Q: The target is a putative Crp/Fnr family transcriptional regulator from Alphaproteobacteria: MSEPVIDIGVLERVGAAAAQFAPGERIFVQDDGGDCMYVVRSGRVSIKAGGMVLENIEANGVFGEMSLIDGSPRSATAVAEEPTEVLPIDRAAFHELVRHDPEFALRLMRLLAGRIRRTNESL

The starting antibody Fv, numbered sequentially along each chain, is: VH: QVQLQESGPGLVKPSQTLSLTCTVSGYIKNPFALSNWIRQHPGKGLEWIGYIFLGVFTDYNPSLKSRVTISRDTSKNQFSLKLSSVTAADTAVYYCARMHGGDNYWGQGTLVTVSS VL: DVVMTQSPLSLPVTLGQPASISCRSSQSVTHDFFGKYLEWFQQRPGQSPRLLIYGASNRASGVPDRFSGSGSGTDFTLKISRVEAEDVGVYYCYQSLELPRTFGQGTKLEIK

Co-folded model of the target and the binder:
Amino acid sequence: MSEPVIDIGVLERVGAAAAQFAPGERIFVQDDGGDCMYVVRSGRVSIKAGGMVLENIEANGVFGEMSLIDGSPRSATAVAEEPTEVLPIDRAAFHELVRHDPEFALRLMRLLAGRIRRTNESL
Amino acid sequence: QVQLQESGPGLVKPSQTLSLTCTVSGYIKNPFALSNWIRQHPGKGLEWIGYIFLGVFTDYNPSLKSRVTISRDTSKNQFSLKLSSVTAADTAVYYCARMHGGDNYWGQGTLVTVSS
Amino acid sequence: DVVMTQSPLSLPVTLGQPASISCRSSQSVTHDFFGKYLEWFQQRPGQSPRLLIYGASNRASGVPDRFSGSGSGTDFTLKISRVEAEDVGVYYCYQSLELPRTFGQGTKLEIK
């Protein structure tokens, strides 16, 4: 079990408002530009490409990080599969998190390593 | 509507500690905003004092670092400035501000005079 | 410290005419990955500063489109396409990349 990349309880204590999405609503679309990643506060997000569901992201999970990290277009479409709340982390927030909380960066790297291992196991 | 309000004594004696509180009211959309203290000496420009990030991480102006503490109050939506060993040179209007990209909110400012 | 140098320091302008303010930093405030860490603030007489432009070129909410910002690296410009009476005040550039955060000296805009 990987640790959450960011502590949702800390974000709630400082008064974070979540963006809300209805079931079936797209959070972002494949090939669009992207400048933020997201943390799922509640609900479930599916990551879709090529007619396939690549991943399901539940509470405390993060998604959309690759476009933020390398500037590439969104590699997949993110869809809310139930009533879903997400917290956006933009590039400036990402910079401040990495500068002040190196553990955030390590947790994100650990998450990405796990995703790579799962992909390698399917080959 | 996010609003910030500075509070604290307007007159402080030399060698004492200047203590100010910024009360944040309204809905905060962005937890990643930097909670700053900034001051403006009479007839002069703006000087950055420091900030607190996520209620725990601080950075201070090196010119003030030995005398300044910025903290989050455990009461919700407040952050504070303490500046120790004040002199007449610390007389200024003190502003609190929350800053993140286009989300940028300032208090009205409070004049603090350091005088015997 | 990153020194922010504004010019001019005093800017008298006729109503309806354009105005331009330069801000030069002593080192780059543009990050290849994170973007441009240059902001413009307006301080009207007797008021707190107000954000006009962030990230060198993005207008803050509620800021009229006669205000625009441009630049990169060490050289940045704030432009007002048609100066109005409410534009009187002092304008500051601010860099948010390096510690300490630093302001320019200010440019006082007045109607002549």
């Amino acid at each position: 079990m990987s640790e959450p990349v960011i502590d949702i309880g800390v974000l709630e204590r400082v008064g974070a408002a979540a963006a809300q999405f209805a079931p079936g609503e797209r959070i972002f679309v494949q090939d669009d530009g992207g400048d933020c990643m997201y943390v799922v506060r509640s609900g479930r997000v599916s990551i879709k490409a090529g007619g396939m569901v690549l991943e399901n992201i539940e509470a405390n999970g993060v998604f959309g990080e690759m476009s933020l990290i390398d500037g590439s277009p969104r590699s997949a479409t993110a869809v809310a599969e139930e009533p879903t709340e997400v917290l956006p982390i933009d590039r400036a927030a990402f910079h401040e998190l990495v500068r002040h909380d190196p553990e955030f960066a390590l947790r994100l790297m650990r998450l990405l390593a796990g995703r790579i291992r799962r992909t390698n196991e399917s080959l | 509507q996010v609003q910030l309000q500075e509070s604290g004594p307007g007159l402080v004696k030399p060698s004492q500690t200047l203590s100010l509180t910024c009360t944040v009211s309204g809905y905060i959309k962005n937890p990643f905003a930097l909670s700053n203290w900034i001051r403006q000496h009479p007839g002069k420009g703006l000087e950055w004092i420091g900030y607190i990030f996520l209620g725990v991480f601080t950075d201070y102006n090196p010119s003030l670092k030995s005398r300044v503490t910025i903290s989050r109050d455990t009461s919700k939506n407040q952050f504070s400035l303490k500046l120790s060993s004040v002199t007449a040179a610390d007389t200024a209007v003190y502003y609190c501000a929350r800053m993140h990209g286009g989300d940028n909110y300032w208090g009205q400012g409070t004049l603090v005079t350091v005088s015997s | 410290d990153v020194v922010m140098t504004q010019s001019p320091l005093s800017l008298p302008v006729t109503l309806g005419q354009p105005a331009s303010i330069s801000c030069r930093s002593s080192q780059s405030v543009t990050h290849d990955f994170f973007g441009k860490y240059l902001e413009w603030f307006q301080q009207r007489p007797g008021q707190s500063p107000r954000l006009l432009i962030y990230g060198a070129s993005n207008r803050a909410s509620g800021v009229p489109d006669r205000f625009s910002g441009s630049g990169s690296g060490t050289d940045f410009t704030l432009k007002i396409s048609r100066v109005e009476a409410e534009d009187v005040g002092v304008y500051y550039c601010y860099q948010s990349l390096e510690l300490p955060r630093t302001f320019g000296q200010g440019t006082k805009l007045e109607i002549k």

A: Every structure and effect on binding described here comes from computation, not experiment.

Q: Is VH F32S/VL F34Y/VL R101Q bad news for binding?

A: Yes, it is predicted to be bad news. In the parent, VH F32 in CDR-H1 lies against the target's hydrophobic I6, L11, I89, A93 and L97. VL F34 meets target R91, F94 and H95, and VL R101 forms a salt bridge with target E96. The mutant cannot be placed reliably, but losing a large ring and a charge pair plausibly hurts.

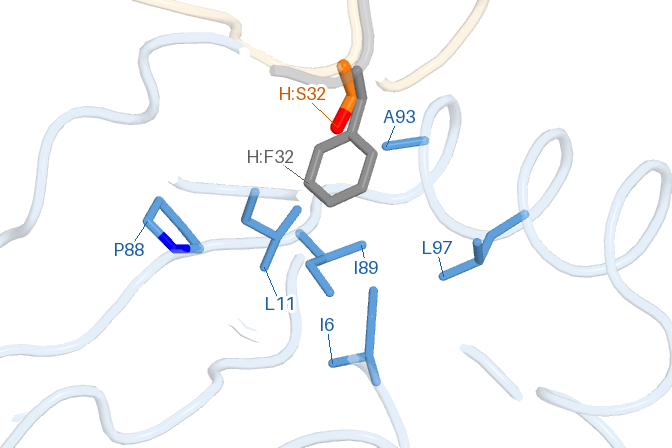
VH F32S beside target I6, L11, I89 and L97, with the old side chain gray, the new one orange and target residues blue. Throughout, dashed lines are the polar contacts of just the one model drawn; only those that persist from model to model count as bonds in the text.

Q: Is VH F32Y/VH G101L/VL S96T a weaker or stronger partner for the target?

A: Stronger, the prediction says, and it becomes the parent. VH Y32 gives up target I6 and L97 but keeps L11, I89 and A93, adding a hydrogen bond to the backbone of strand residue P88. In CDR-H3, VH L101 reaches target A92, where glycine made no lasting contact. VL 96 stays off the target. No single change can be credited.

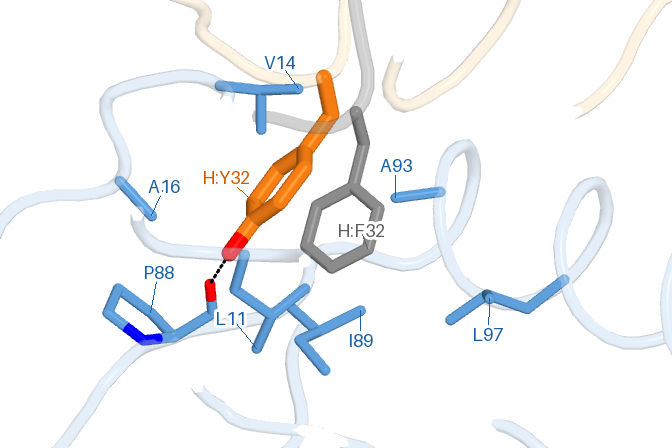
VH F32Y with target L11, P88, I89 and A93.

Q: How does VH F53Q/F57I/L101I alter the interaction?

A: The predicted interaction is greatly diminished. In CDR-H2, VH F53 covers A93, E96 and L97 on a target helix, and VH F57 meets target H100 and D101. Removing both rings while reshaping the contact with target A92 probably costs nonpolar packing, though the mutant has no dependable placement to confirm it.

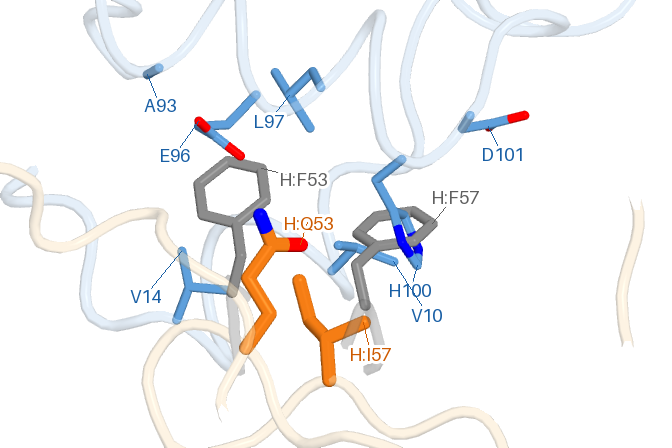
VH F53Q/F57I with target E96, L97, H100 and D101.

Q: Does VL F34G/Y37H/R101L spell bad news?

A: Yes, in the model it does. VL G34 loses the ring's contacts with target R91 and H95, and VL H37 loses tyrosine's hydrogen bond to H95. VL L101, unable to pair with target E96, only grazes R99. Any of these losses could matter.

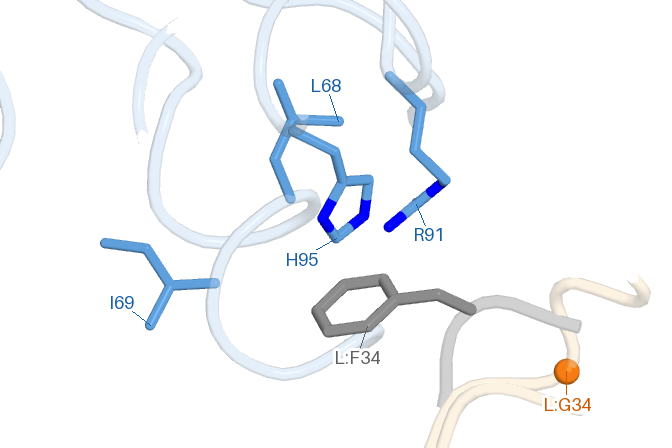
VL F34G with target R91 and H95.

Q: Is VH Y51G/VH L54W/VL F34L weaker or stronger?

A: Weaker, by prediction. VH W54 extends leucine's contacts with target V10, V14 and L97 to I6, L11 and I89, while VL L34 still meets target R91 and H95. But VH G51 forfeits tyrosine's hydrogen bonds to target E96 and H100. That may outweigh the added packing, or tryptophan may itself fit poorly.

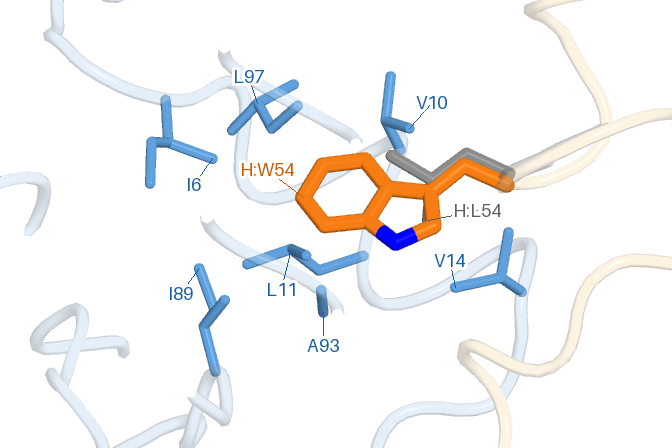
VH L54W with target I6, V10, L11, V14, I89 and L97.

Q: What does VH Y32F/VH G102S/VL T96S do to the interaction?

A: It leaves the predicted interaction about the same, so the parent stays. VH F32 trades the hydrogen bond to target P88 for renewed contact with I6 and L97, and neither serine engages the target. Either ring seems acceptable. The retained VH L101 may therefore explain the earlier gain, though VH G102S clouds the comparison.

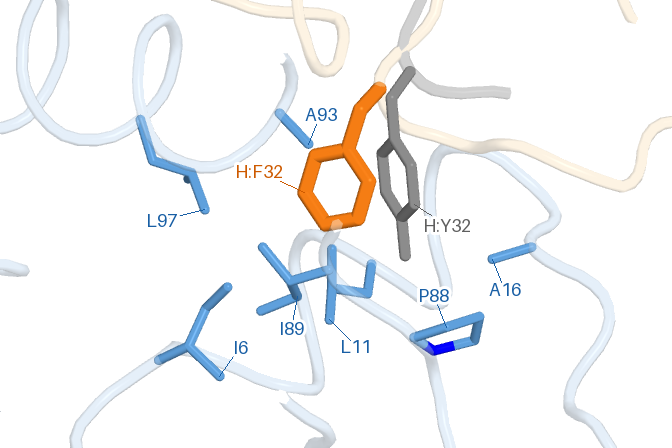
VH Y32F with target I6, L11, P88, I89 and L97.

Q: Is VL L99Y bad news for binding?

A: No, it is predicted to be good news, and this mutant becomes the parent. The CDR-L3 leucine only brushes target R99. Tyrosine rests against that arginine and hydrogen bonds to target E96. A ring tipped with a hydroxyl seems well suited to this charged stretch of helix.

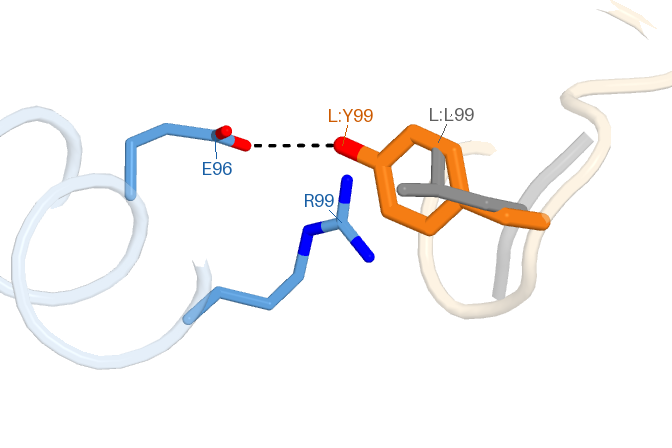
VL L99Y with target E96 and R99.

Q: Does VH P31G/Y32I/L34F make a weaker or stronger partner?

A: Much weaker, the model suggests. VH P31 sits against target V14, G15 and A16, whereas glycine only skims A16 and A17 and may loosen the loop. VH I32 touches target L87 and A93 but loses L11, I89 and the bond to P88. VH F34 still meets target E96, so the other two changes are likelier causes.

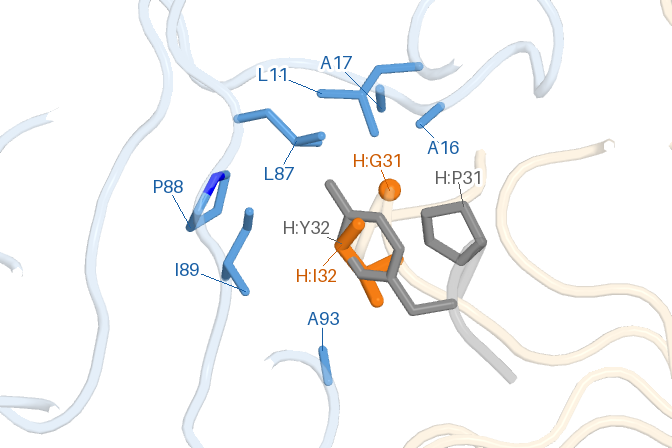
VH P31G/Y32I with target L11, A16, L87, P88 and A93.

Q: How does VH L54E affect the interaction?

A: It is sharply diminished in the prediction. Glutamate still reaches target V10 and V14 but loses L97. Leucine spans this nonpolar patch between two helices, where a charged group probably pays to shed water without gaining a partner.

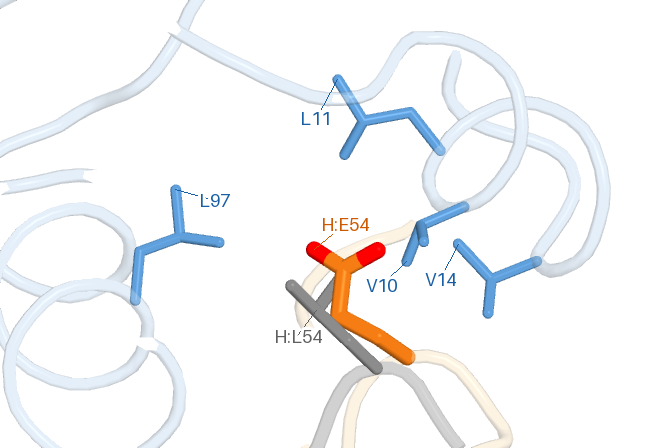
VH L54E with target V10, V14 and L97.

Q: Is VH L54V bad news?

A: Yes, very bad news for predicted binding. Valine keeps target V10 but loses V14 and L97. Being nonpolar is apparently not enough, and the side chain seems to need leucine's reach too.

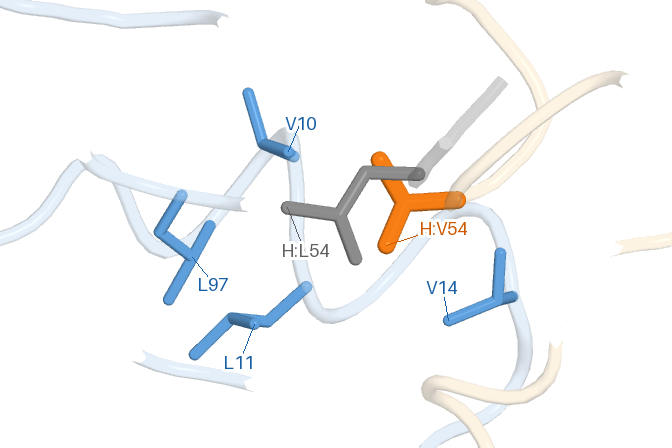
VH L54V with target V10, V14 and L97.

Q: Is the VH Y32H mutant weaker or stronger?

A: Weaker, as computed. Histidine keeps the hydrogen bond to the target's P88 backbone and the contact with A93, but loses the packing against L11, A16, P88 and I89. Since phenylalanine manages without that bond, a large, mostly nonpolar ring appears to matter more.

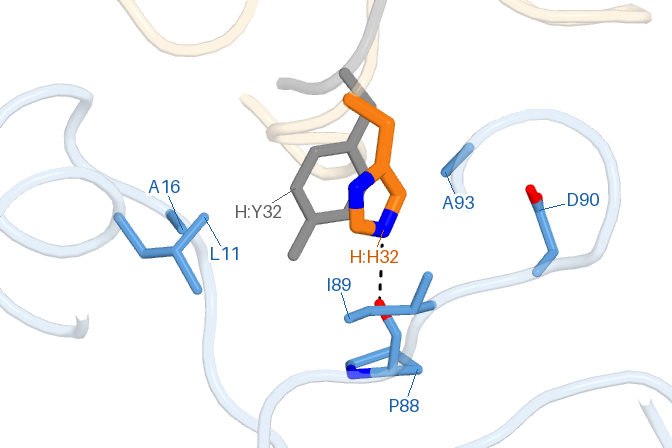
VH Y32H with target L11, P88, I89 and A93.

Q: How does VH L34Y/L54F/H100N alter the interaction?

A: The modelled interaction is heavily diminished. In the parent, VH L34 touches target E96, VH L54 covers the V10, V14 and L97 patch, and VH H100 hydrogen bonds to target D90. The larger rings may crowd the interface, but without a trustworthy arrangement for the mutant the cause stays open.

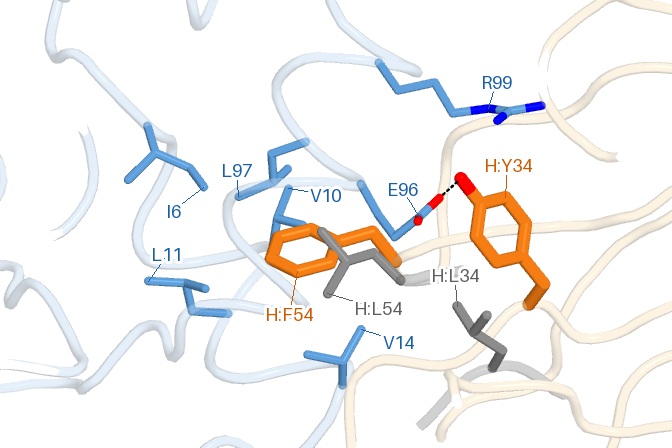
VH L34Y/L54F with target V10, V14, E96 and L97.

Q: Does VH F57L/VL F33Y/VL Y99L mean bad news?

A: Yes, according to the prediction. VH L57 makes only glancing contact where phenylalanine lies against target H100 and D101. VL L99 gives up target E96 and R99, undoing an earlier gain. VL Y33 adds merely a faint touch on target D70, apparently too little to compensate.

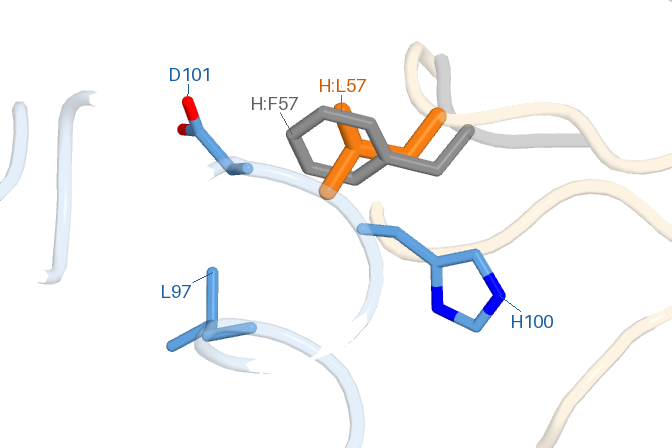
VH F57L with target L97, H100 and D101.

Q: Is VH T58S/VL Y99H/VL R101K a weaker or stronger partner?

A: It is expected to be weaker. VL H99 stays against target R99 but loses the hydrogen bond to E96. VL K101, though still positive, loses the salt bridge to that same glutamate, perhaps lacking arginine's reach and forked tip. VH 58 only brushes target H100 either way.

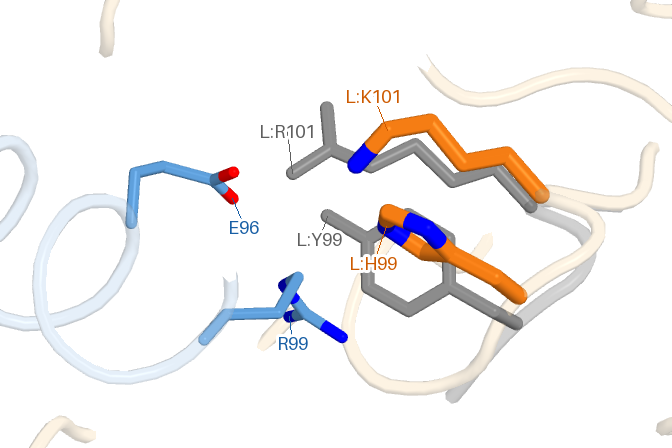
VL Y99H/R101K with target E96 and R99.

Q: Which design is best overall?

A: The one carrying VH F32Y/G101L and VL S96T/L99Y. It is predicted to bind far better than the start, with moderate confidence in the modelled interface: VH: QVQLQESGPGLVKPSQTLSLTCTVSGYIKNPYALSNWIRQHPGKGLEWIGYIFLGVFTDYNPSLKSRVTISRDTSKNQFSLKLSSVTAADTAVYYCARMHLGDNYWGQGTLVTVSS VL: DVVMTQSPLSLPVTLGQPASISCRSSQSVTHDFFGKYLEWFQQRPGQSPRLLIYGASNRASGVPDRFSGSGSGTDFTLKISRVEAEDVGVYYCYQTLEYPRTFGQGTKLEIK

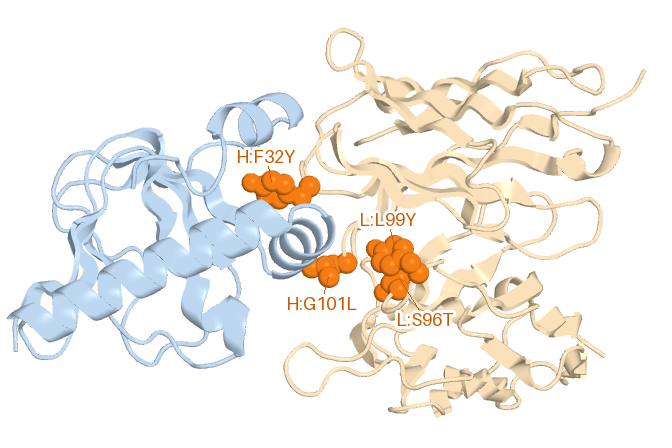
The final complex, with the target pale blue, the binder pale orange and side chains that differ from the start as orange spheres.

Q: What does this target want from a binder?

A: The predictions favor covering its hydrophobic patch with tyrosine or phenylalanine at VH 32, against target L11, I89 and A93, and leucine at VH 54, across target V10, V14 and L97. Around target E96 and R99, they favor tyrosine at VL 99, the only gain traced to a single change, alongside arginine at VL 101.

Less certainly, because they change only in groups, the predictions support keeping VH P31, the rings of VH Y51, F53 and F57 and VL F34, VH H100 by target D90, and VH L101 by target A92. They argue against a charged or short side chain at VH 54, a smaller or more polar one at VH 32, and changes that abandon the polar bonds to target E96.